# A minibinder against a lettuce response regulator domain

The binder covered a mostly helical patch on a response regulatory domain-containing protein from Lactuca. One target helix presented a tyrosine and methionines between arginines, and beside it lay a proline-containing loop and a glutamate on a strand.

Target sequence: MTRLRAVVVDDQRGQLMYASRMLRTSSFEVIAAVESGEAALDFLGLTGENDVKVDVDLILTDHDMTGISGYELLLELKKSELSNVPVVILSADANEERVKKCMDGGALMFLEKPLQAKDVANVYNAIVE

Starting binder, 63 residues: MMTLKERLFELAREFYIKKSGEEEGGKAAEEHIRIMSDMEDPDVLLYAVNIMESKIRNGVKPQ

Predicted starting complex, target first:
Amino acid sequence: MTRLRAVVVDDQRGQLMYASRMLRTSSFEVIAAVESGEAALDFLGLTGENDVKVDVDLILTDHDMTGISGYELLLELKKSELSNVPVVILSADANEERVKKCMDGGALMFLEKPLQAKDVANVYNAIVE
Amino acid sequence: MMTLKERLFELAREFYIKKSGEEEGGKAAEEHIRIMSDMEDPDVLLYAVNIMESKIRNGVKPQ
Repeated sequence: MTRLRAVVVDDQRGQLMYASRMLRTSSFEVIAAVESGEAALDFLGLTGENDVKVDVDLILTDHDMTGISGYELLLELKKSELSNVPVVILSADANEERVKKCMDGGALMFLEKPLQAKDVANVYNAIVE
Repeated sequence: MMTLKERLFELAREFYIKKSGEEEGGKAAEEHIRIMSDMEDPDVLLYAVNIMESKIRNGVKPQ
């Protein structure tokens, strides 16, 4: 009965909270909902030298953000000690080139907004099997 | 006069039924409604309404 621990990243507050609500089920706990890729890196202990150990099972991030993009966040995570944490990208538009770029960068999945309950189930299953 | 939440639930039913048919779409819509039933944040409700209207307008692809 242990819920997976998720961080949600989106610079648009309404979208951030919507995705967080859809993700917040019996399968997931949202441990942080942050409004930038930089804030995500801060929460995860990947900026500065604060020894904050965060136990996280999923990073769900918007692609199109001011500052660092979801793709850039993905690449930073894959270079870090959190390289094994699944990253899922959300986008309002899923074109083939963007999907390929993110998947080649190591994303677990690329999903089109709005986040649906079936998407959450698919993400969960992809993580736990 | 319809609230944002009432509008959202109307759109969710239309979206999911167009996507998956009456039976499976109806189930998906009810699940969405259950998840969002106590949502009161207008930024969340407005986003959800806008994205569902956009997807419906641009054509929902059947499953």

All structures here were computer models, and each effect on binding was predicted from a modelled interface rather than measured.

At the start, the binder's second and third helices surrounded target Tyr18. Binder Asp38 formed a salt bridge with target Arg21, and binder Asp41 and Asp43 paired with target Arg13. Further along, binder Lys55 reached target Glu112. Every mutation below was made in the binder, on the best design so far, called the current lead.

## The helical face around target Tyr18

The first step put histidine in place of Lys19, glutamine in place of Asp41 and leucine in place of Val44, and was predicted to bind far worse. Lys19 had sat near the like charge of target Lys118, Asp41 had paired with target Arg13, and Val44 had rested against target Met17 and Tyr18. The variant had no reliable placement, so any relief of repulsion could not be separated from the lost charge or added bulk. The starting design remained the current lead.

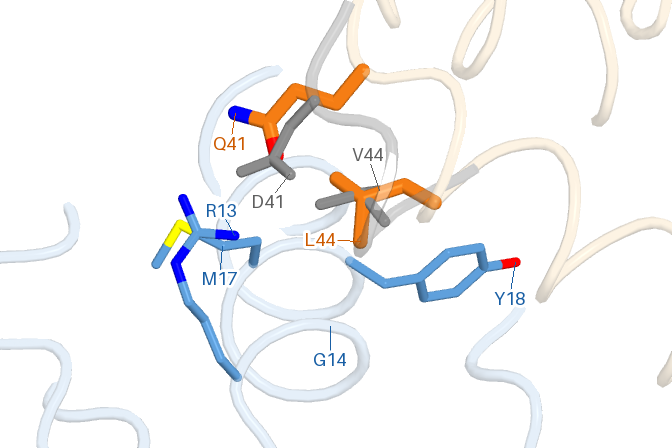
Leucine in place of Val44 and glutamine in place of Asp41 near target Arg13, Met17 and Tyr18, with old side chains gray, new ones orange and target residues blue. The close-ups each come from a single predicted structure, whose polar contacts are dashed; the description keeps to bonds found in a majority of the models.

Next came leucine in place of His32, alanine in place of Val44 and isoleucine in place of Gln63, a combination that scored above the start and became the current lead. Leu32 gave up the histidine's hydrogen bond to target Tyr18 but lay against both that ring and target Met22. Ala44 still touched target Met17 and Tyr18, while Ile63 made no lasting contact. A nonpolar residue at 32 plausibly suited its greasy neighbors, although this step isolated none of the mutations.

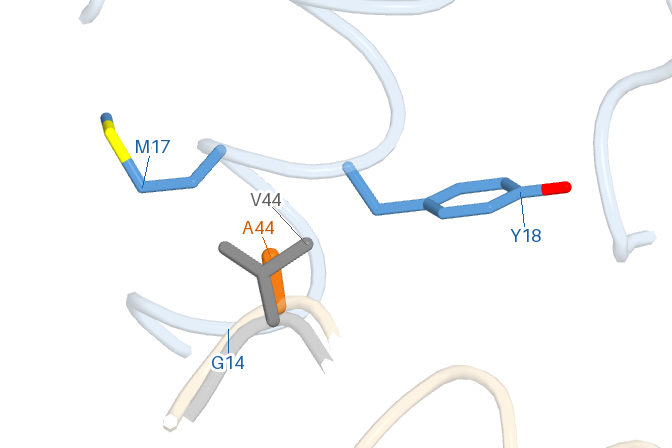
Alanine in place of Val44, beside target Gly14, Met17 and Tyr18.

Glutamate in place of Met39 was predicted to weaken binding and was dropped. In the loop after the second helix, the methionine had lain along target Arg21, and the glutamate formed a salt bridge with it instead. That arginine already had binder Asp38 as a partner, so another acid may have added less than the nonpolar contact was worth.

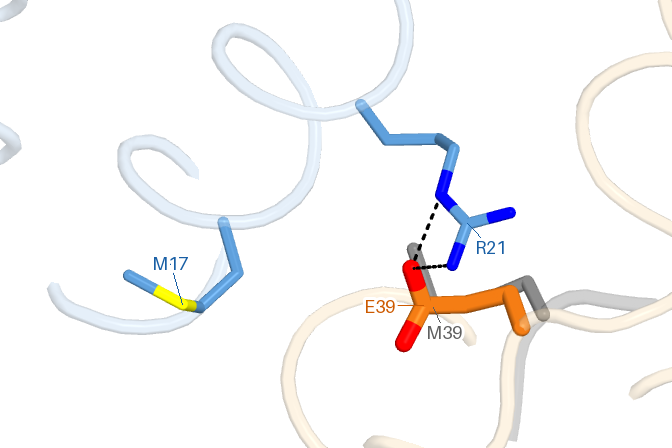
Glutamate in place of Met39, with target Met17 and Arg21.

With valine in place of Ala48, the design scored about level with the current lead, which was retained. Either residue touched target Tyr18 from the third helix. Binder Ile35 picked up a contact with target Thr25, to no evident benefit.

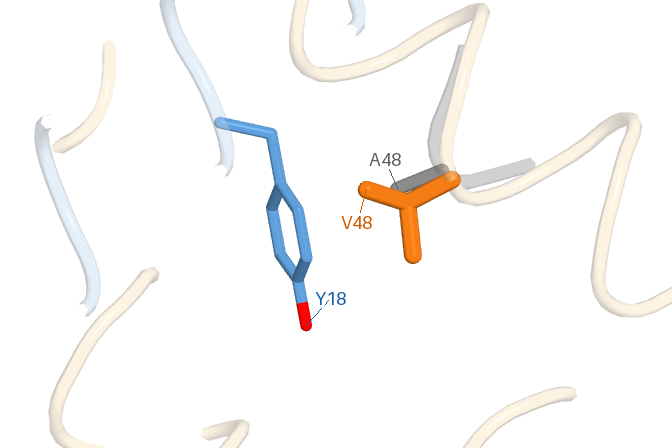
Valine in place of Ala48, next to target Tyr18.

Valine in place of Ala44, restoring the original residue, was predicted to bind more tightly and was carried forward. It met the same target residues, Met17 and Tyr18, presumably filling the space more fully. Elsewhere, binder Ile35 gained contact with target Thr25, binder Met52 with target Pro114, and binder Lys55 regained its packing against target Glu112. In hindsight, the earlier gain probably came despite the alanine.

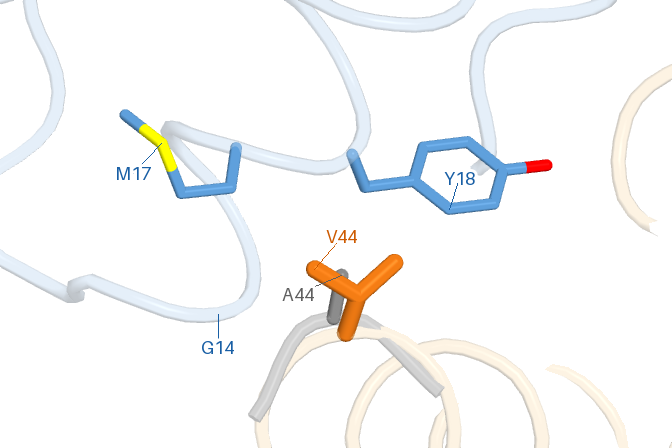
Valine in place of Ala44, beside target Gly14, Met17 and Tyr18.

## The second helix and target Arg21

Tyrosine in place of Lys19, histidine in place of Ile35 and glycine in place of Asp38 together scored far below the current lead. Lys19 had only grazed target Gln116, but Ile35 had covered target Met22 and Thr25 while making a backbone hydrogen bond with target Arg21, the salt-bridge partner of Asp38. No dependable pose emerged, and the set was discarded. The changes around the arginine seemed the likelier cause.

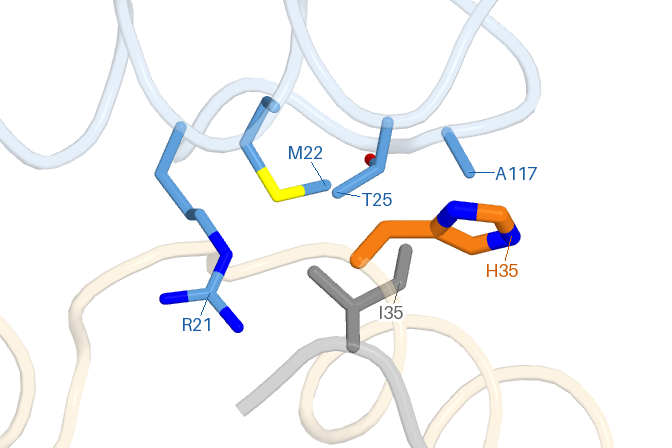
Histidine in place of Ile35, superimposed on the earlier pose, with target Arg21, Met22, Thr25 and Ala117.

Lysine in place of Met36 was computed to be highly unfavorable and was not kept. The methionine had nestled against target Tyr18 and Arg21, whereas the variant could not be docked convincingly. Lysine is similar in length, but it would have brought a positive charge into a sheltered spot beside an arginine.

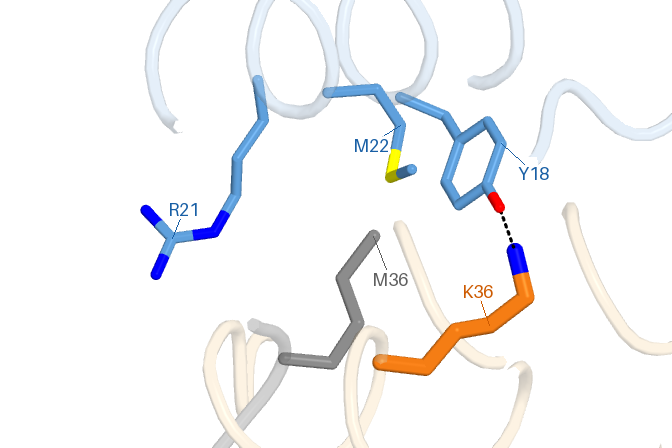
Lysine in place of Met36, among target Tyr18, Arg21 and Met22.

## The rim of the patch

Isoleucine in place of Lys55 was predicted to bind worse, leaving the current lead unchanged. From the third helix, the lysine had hydrogen-bonded to the backbone of target Ala92 and formed a salt bridge with target Glu112. Isoleucine could do neither and only brushed target Lys113 and Pro114, suggesting that this site called for reach and a positive tip.

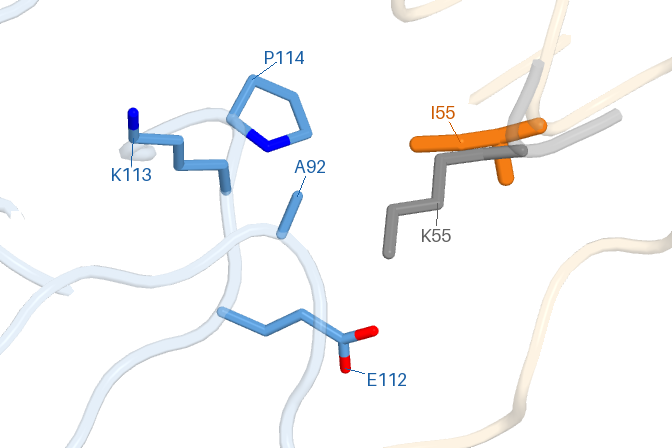
Isoleucine in place of Lys55, with target Ala92, Glu112, Lys113 and Pro114.

In the first helix, arginine in place of Tyr16 scored far below the current lead and was rejected. The tyrosine had leaned on target Gln116, and the variant found no trustworthy pose. That modest contact hardly explained so large a loss, though the ring may also have supported the binder's own fold.

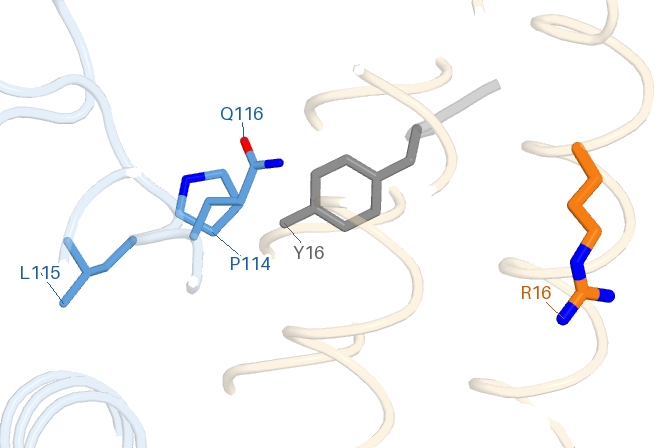
Arginine in place of Tyr16, superimposed on the earlier pose, with target Pro114, Leu115 and Gln116.

Methionine in place of Asp41 was predicted to bind much more weakly and was set aside. It exchanged the salt bridge to target Arg13 for nonpolar contact with target Met17, while binder Met36 lost touch with target Arg21. Charge pairing apparently mattered more at this loop position than extra hydrophobic surface.

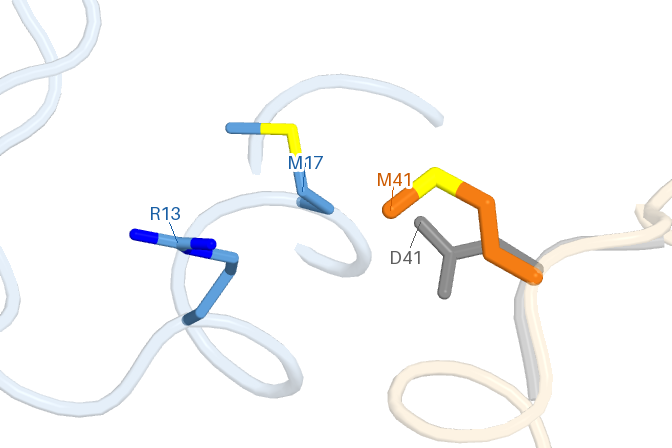
Methionine in place of Asp41, near target Arg13 and Met17.

The next step, lysine in place of Ile35, was computed to be strongly unfavorable and went no further. No reliable complex was obtained. The mutation removed a branched nonpolar cover from target Met22 and Thr25 and put a positive charge near target Arg21. Together with the earlier histidine variant, it suggested that this position needed a hydrophobic residue.

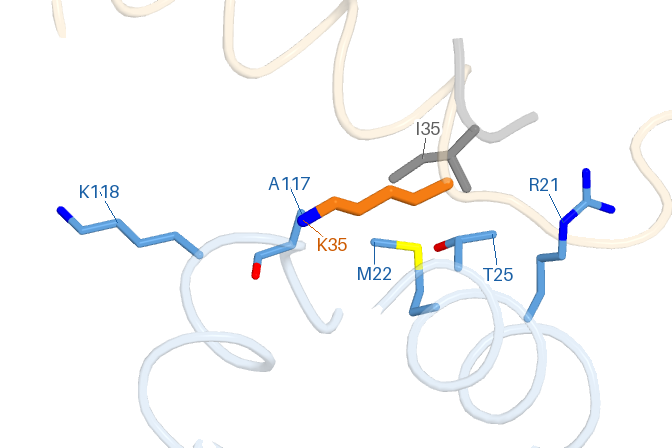
Lysine in place of Ile35, superimposed on the earlier pose, with target Arg21, Met22, Thr25, Ala117 and Lys118.

Tyrosine in place of Ala28 was predicted to weaken binding greatly, so the alanine stayed. It had scarcely reached target Gln116 from the second helix, whereas the ring lay against target Lys118. Binder Lys55 gained contact with target Pro114, and binder Met36 lost target Arg21. These shifts did not clearly explain the result, but the bulky ring may have disturbed how the helix sat.

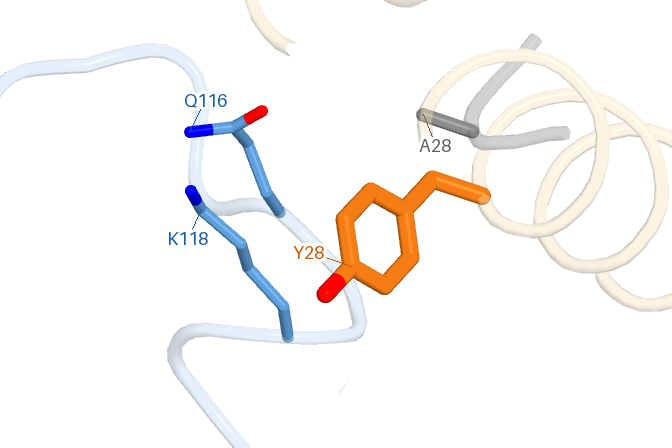
Tyrosine in place of Ala28, with target Gln116 and Lys118.

## The surface from target Tyr18 to Pro114

A variant with leucine in place of Phe15, glutamate in place of Val44 and histidine in place of Ala48 scored far below the current lead and was dropped. Phe15 had touched target Pro114, Val44 target Met17 and Tyr18, and Ala48 the same tyrosine. The variant had no credible pose. Burying polar groups against the tyrosine was a plausible cost, though the loss of the phenylalanine could have contributed.

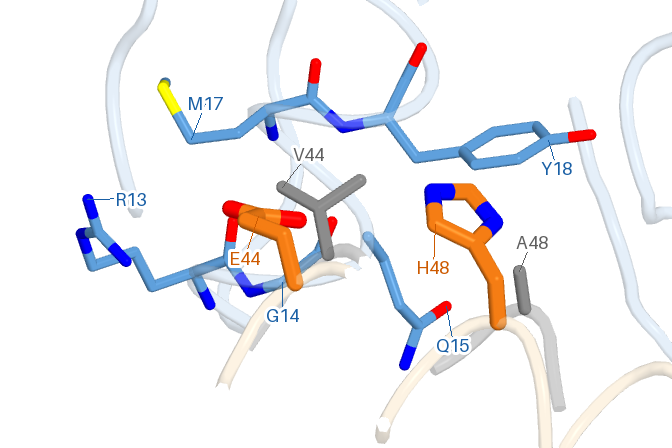
Glutamate in place of Val44 and histidine in place of Ala48, superimposed on the earlier pose, with target Arg13, Met17 and Tyr18.

Phenylalanine in place of Met39 was predicted to bind far worse and was not adopted. The ring still lay against target Arg21, but binder Met36 lost its contacts with both target Tyr18 and Arg21. A rigid ring perhaps displaced its neighbor where flexible methionine had fitted. With the glutamate result, this suggested that both shape and nonpolar character mattered here.

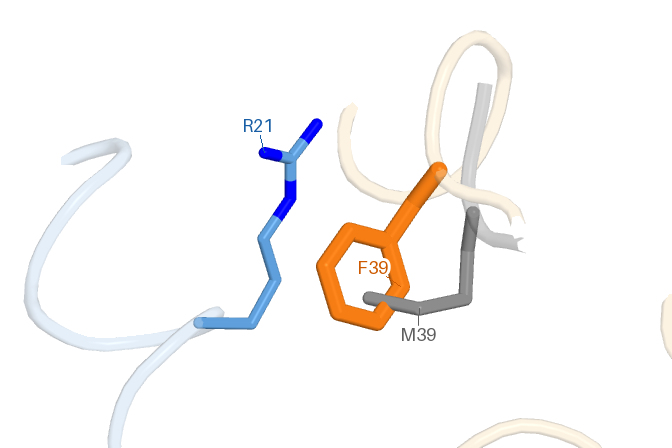
Phenylalanine in place of Met39, beside target Arg21.

Valine in place of Ala28, valine in place of Ile51 and tyrosine in place of Lys55 were together computed to be very unfavorable and were discarded. Val28 remained at the fringe of target Gln116, and Val51 still met target Pro114. Tyr55, however, made no persistent contact, forfeiting the links to target Ala92 and Glu112. That echoed the isoleucine result at 55, though the valines may have added to the loss.

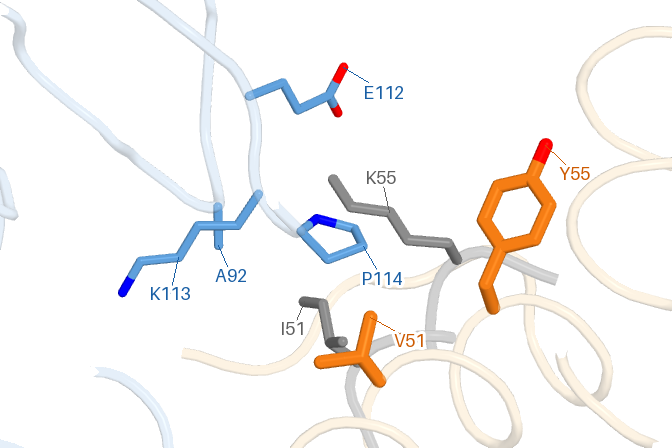
Tyrosine in place of Lys55 and valine in place of Ile51, with target Ala92, Glu112, Lys113 and Pro114.

The following step combined tyrosine in place of Lys19, lysine in place of Glu24 and alanine in place of Val44, and was predicted to bind much more weakly. Neither Tyr19 nor Lys24 engaged the target steadily. Ala44 kept its partners, but binder Phe15 and Met52 slipped off target Pro114, and binder Ile35 off target Thr25. This partly undid the contacts gained with Val44, although the alanine need not have caused the whole drop. The current lead stood.

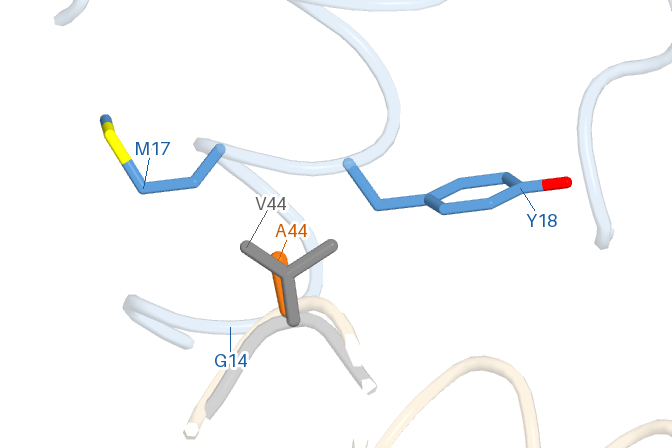
Alanine in place of Val44, with target Gly14, Met17 and Tyr18.

Tryptophan in place of Phe15, aspartate in place of Glu31 and aspartate in place of Leu32 gave a design that scored far below the current lead and was rejected. The original residues had contacted target Pro114, Ala117, and Tyr18 with Met22, respectively, and the new complex could not be placed with confidence. A carboxylate on the nonpolar site at 32 was the most obvious mismatch, but it was not tested alone.

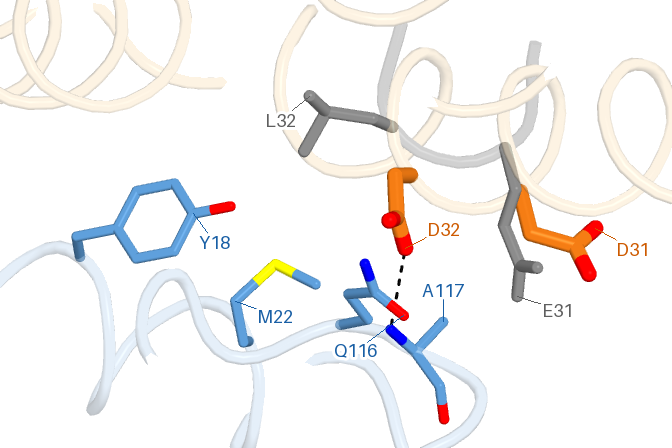
Aspartate in place of both Leu32 and Glu31, superimposed on the earlier pose, with target Tyr18, Met22, Gln116 and Ala117.

Histidine in place of Lys19, phenylalanine in place of Leu32 and tyrosine in place of Ile51 were predicted to weaken binding sharply and were not retained. His19 made no stable contact, Phe32 kept target Tyr18 and Met22, and Tyr51 spread from target Pro114 to Ala92 and Lys113. Meanwhile binder Phe15 and Met52 lost target Pro114, and binder Ile35 lost target Thr25. The larger rings may have propped the surfaces apart.

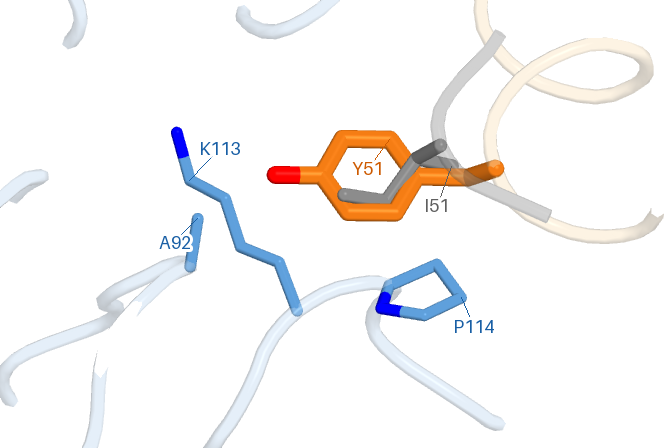
Tyrosine in place of Ile51, with target Ala92, Lys113 and Pro114.

Leucine in place of Ala48 was predicted to strengthen binding and became the current lead. Like alanine and valine, it touched target Tyr18, but its longer side chain perhaps covered the ring better, and leucine suits a helix better than valine does. Binder Lys55 gained contact with target Pro114, while binder Leu32 lost target Met22, binder Met36 lost target Arg21, and binder Met52 lost target Pro114. The contacts alone therefore did not explain the gain, and those lost were evidently dispensable in this design.

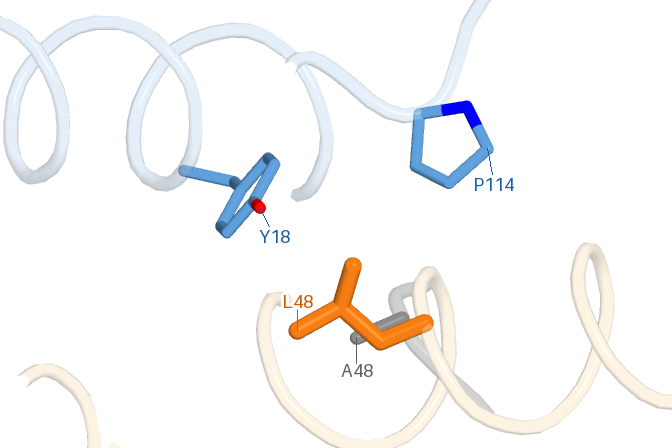
Leucine in place of Ala48, with target Tyr18 and Pro114.

## What the target's surface favored

The best design overall carried leucine in place of His32, leucine in place of Ala48 and isoleucine in place of Gln63. It had a confidently modelled interface and was predicted to bind far better than the start.

Final binder: MMTLKERLFELAREFYIKKSGEEEGGKAAEELIRIMSDMEDPDVLLYLVNIMESKIRNGVKPI

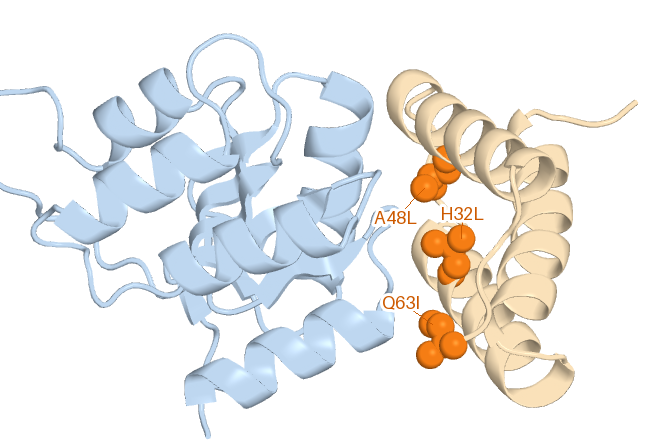
The final complex, with the target pale blue, the binder pale orange and side chains that differ from the start as orange spheres.

The predictions favored a close, largely nonpolar collar around target Tyr18, made of binder Leu32, Met36, Val44, Tyr47 and Leu48. Valine was preferred to alanine at 44, as was leucine at 48, whereas Leu32 was only introduced alongside other mutations. Beside this collar, they favored hydrophobic Ile35 over target Met22 and Thr25, and flexible Met39 along target Arg21.

At the edges, they favored complementary charges: binder Asp41 facing target Arg13, and binder Lys55 reaching target Glu112 and the Ala92 backbone. Binder Asp38 and Asp43 also paired with the target's arginines, and binder Phe15 and Ile51 covered target Pro114, though none of these was changed alone. Binder Tyr16 against target Gln116 appeared worth preserving.

The changes to avoid, by these predictions, were charged side chains at binder positions 16, 35, 36 and 39, aromatic rings at 28 and 39, and nonpolar replacements for the charges at 41 and 55.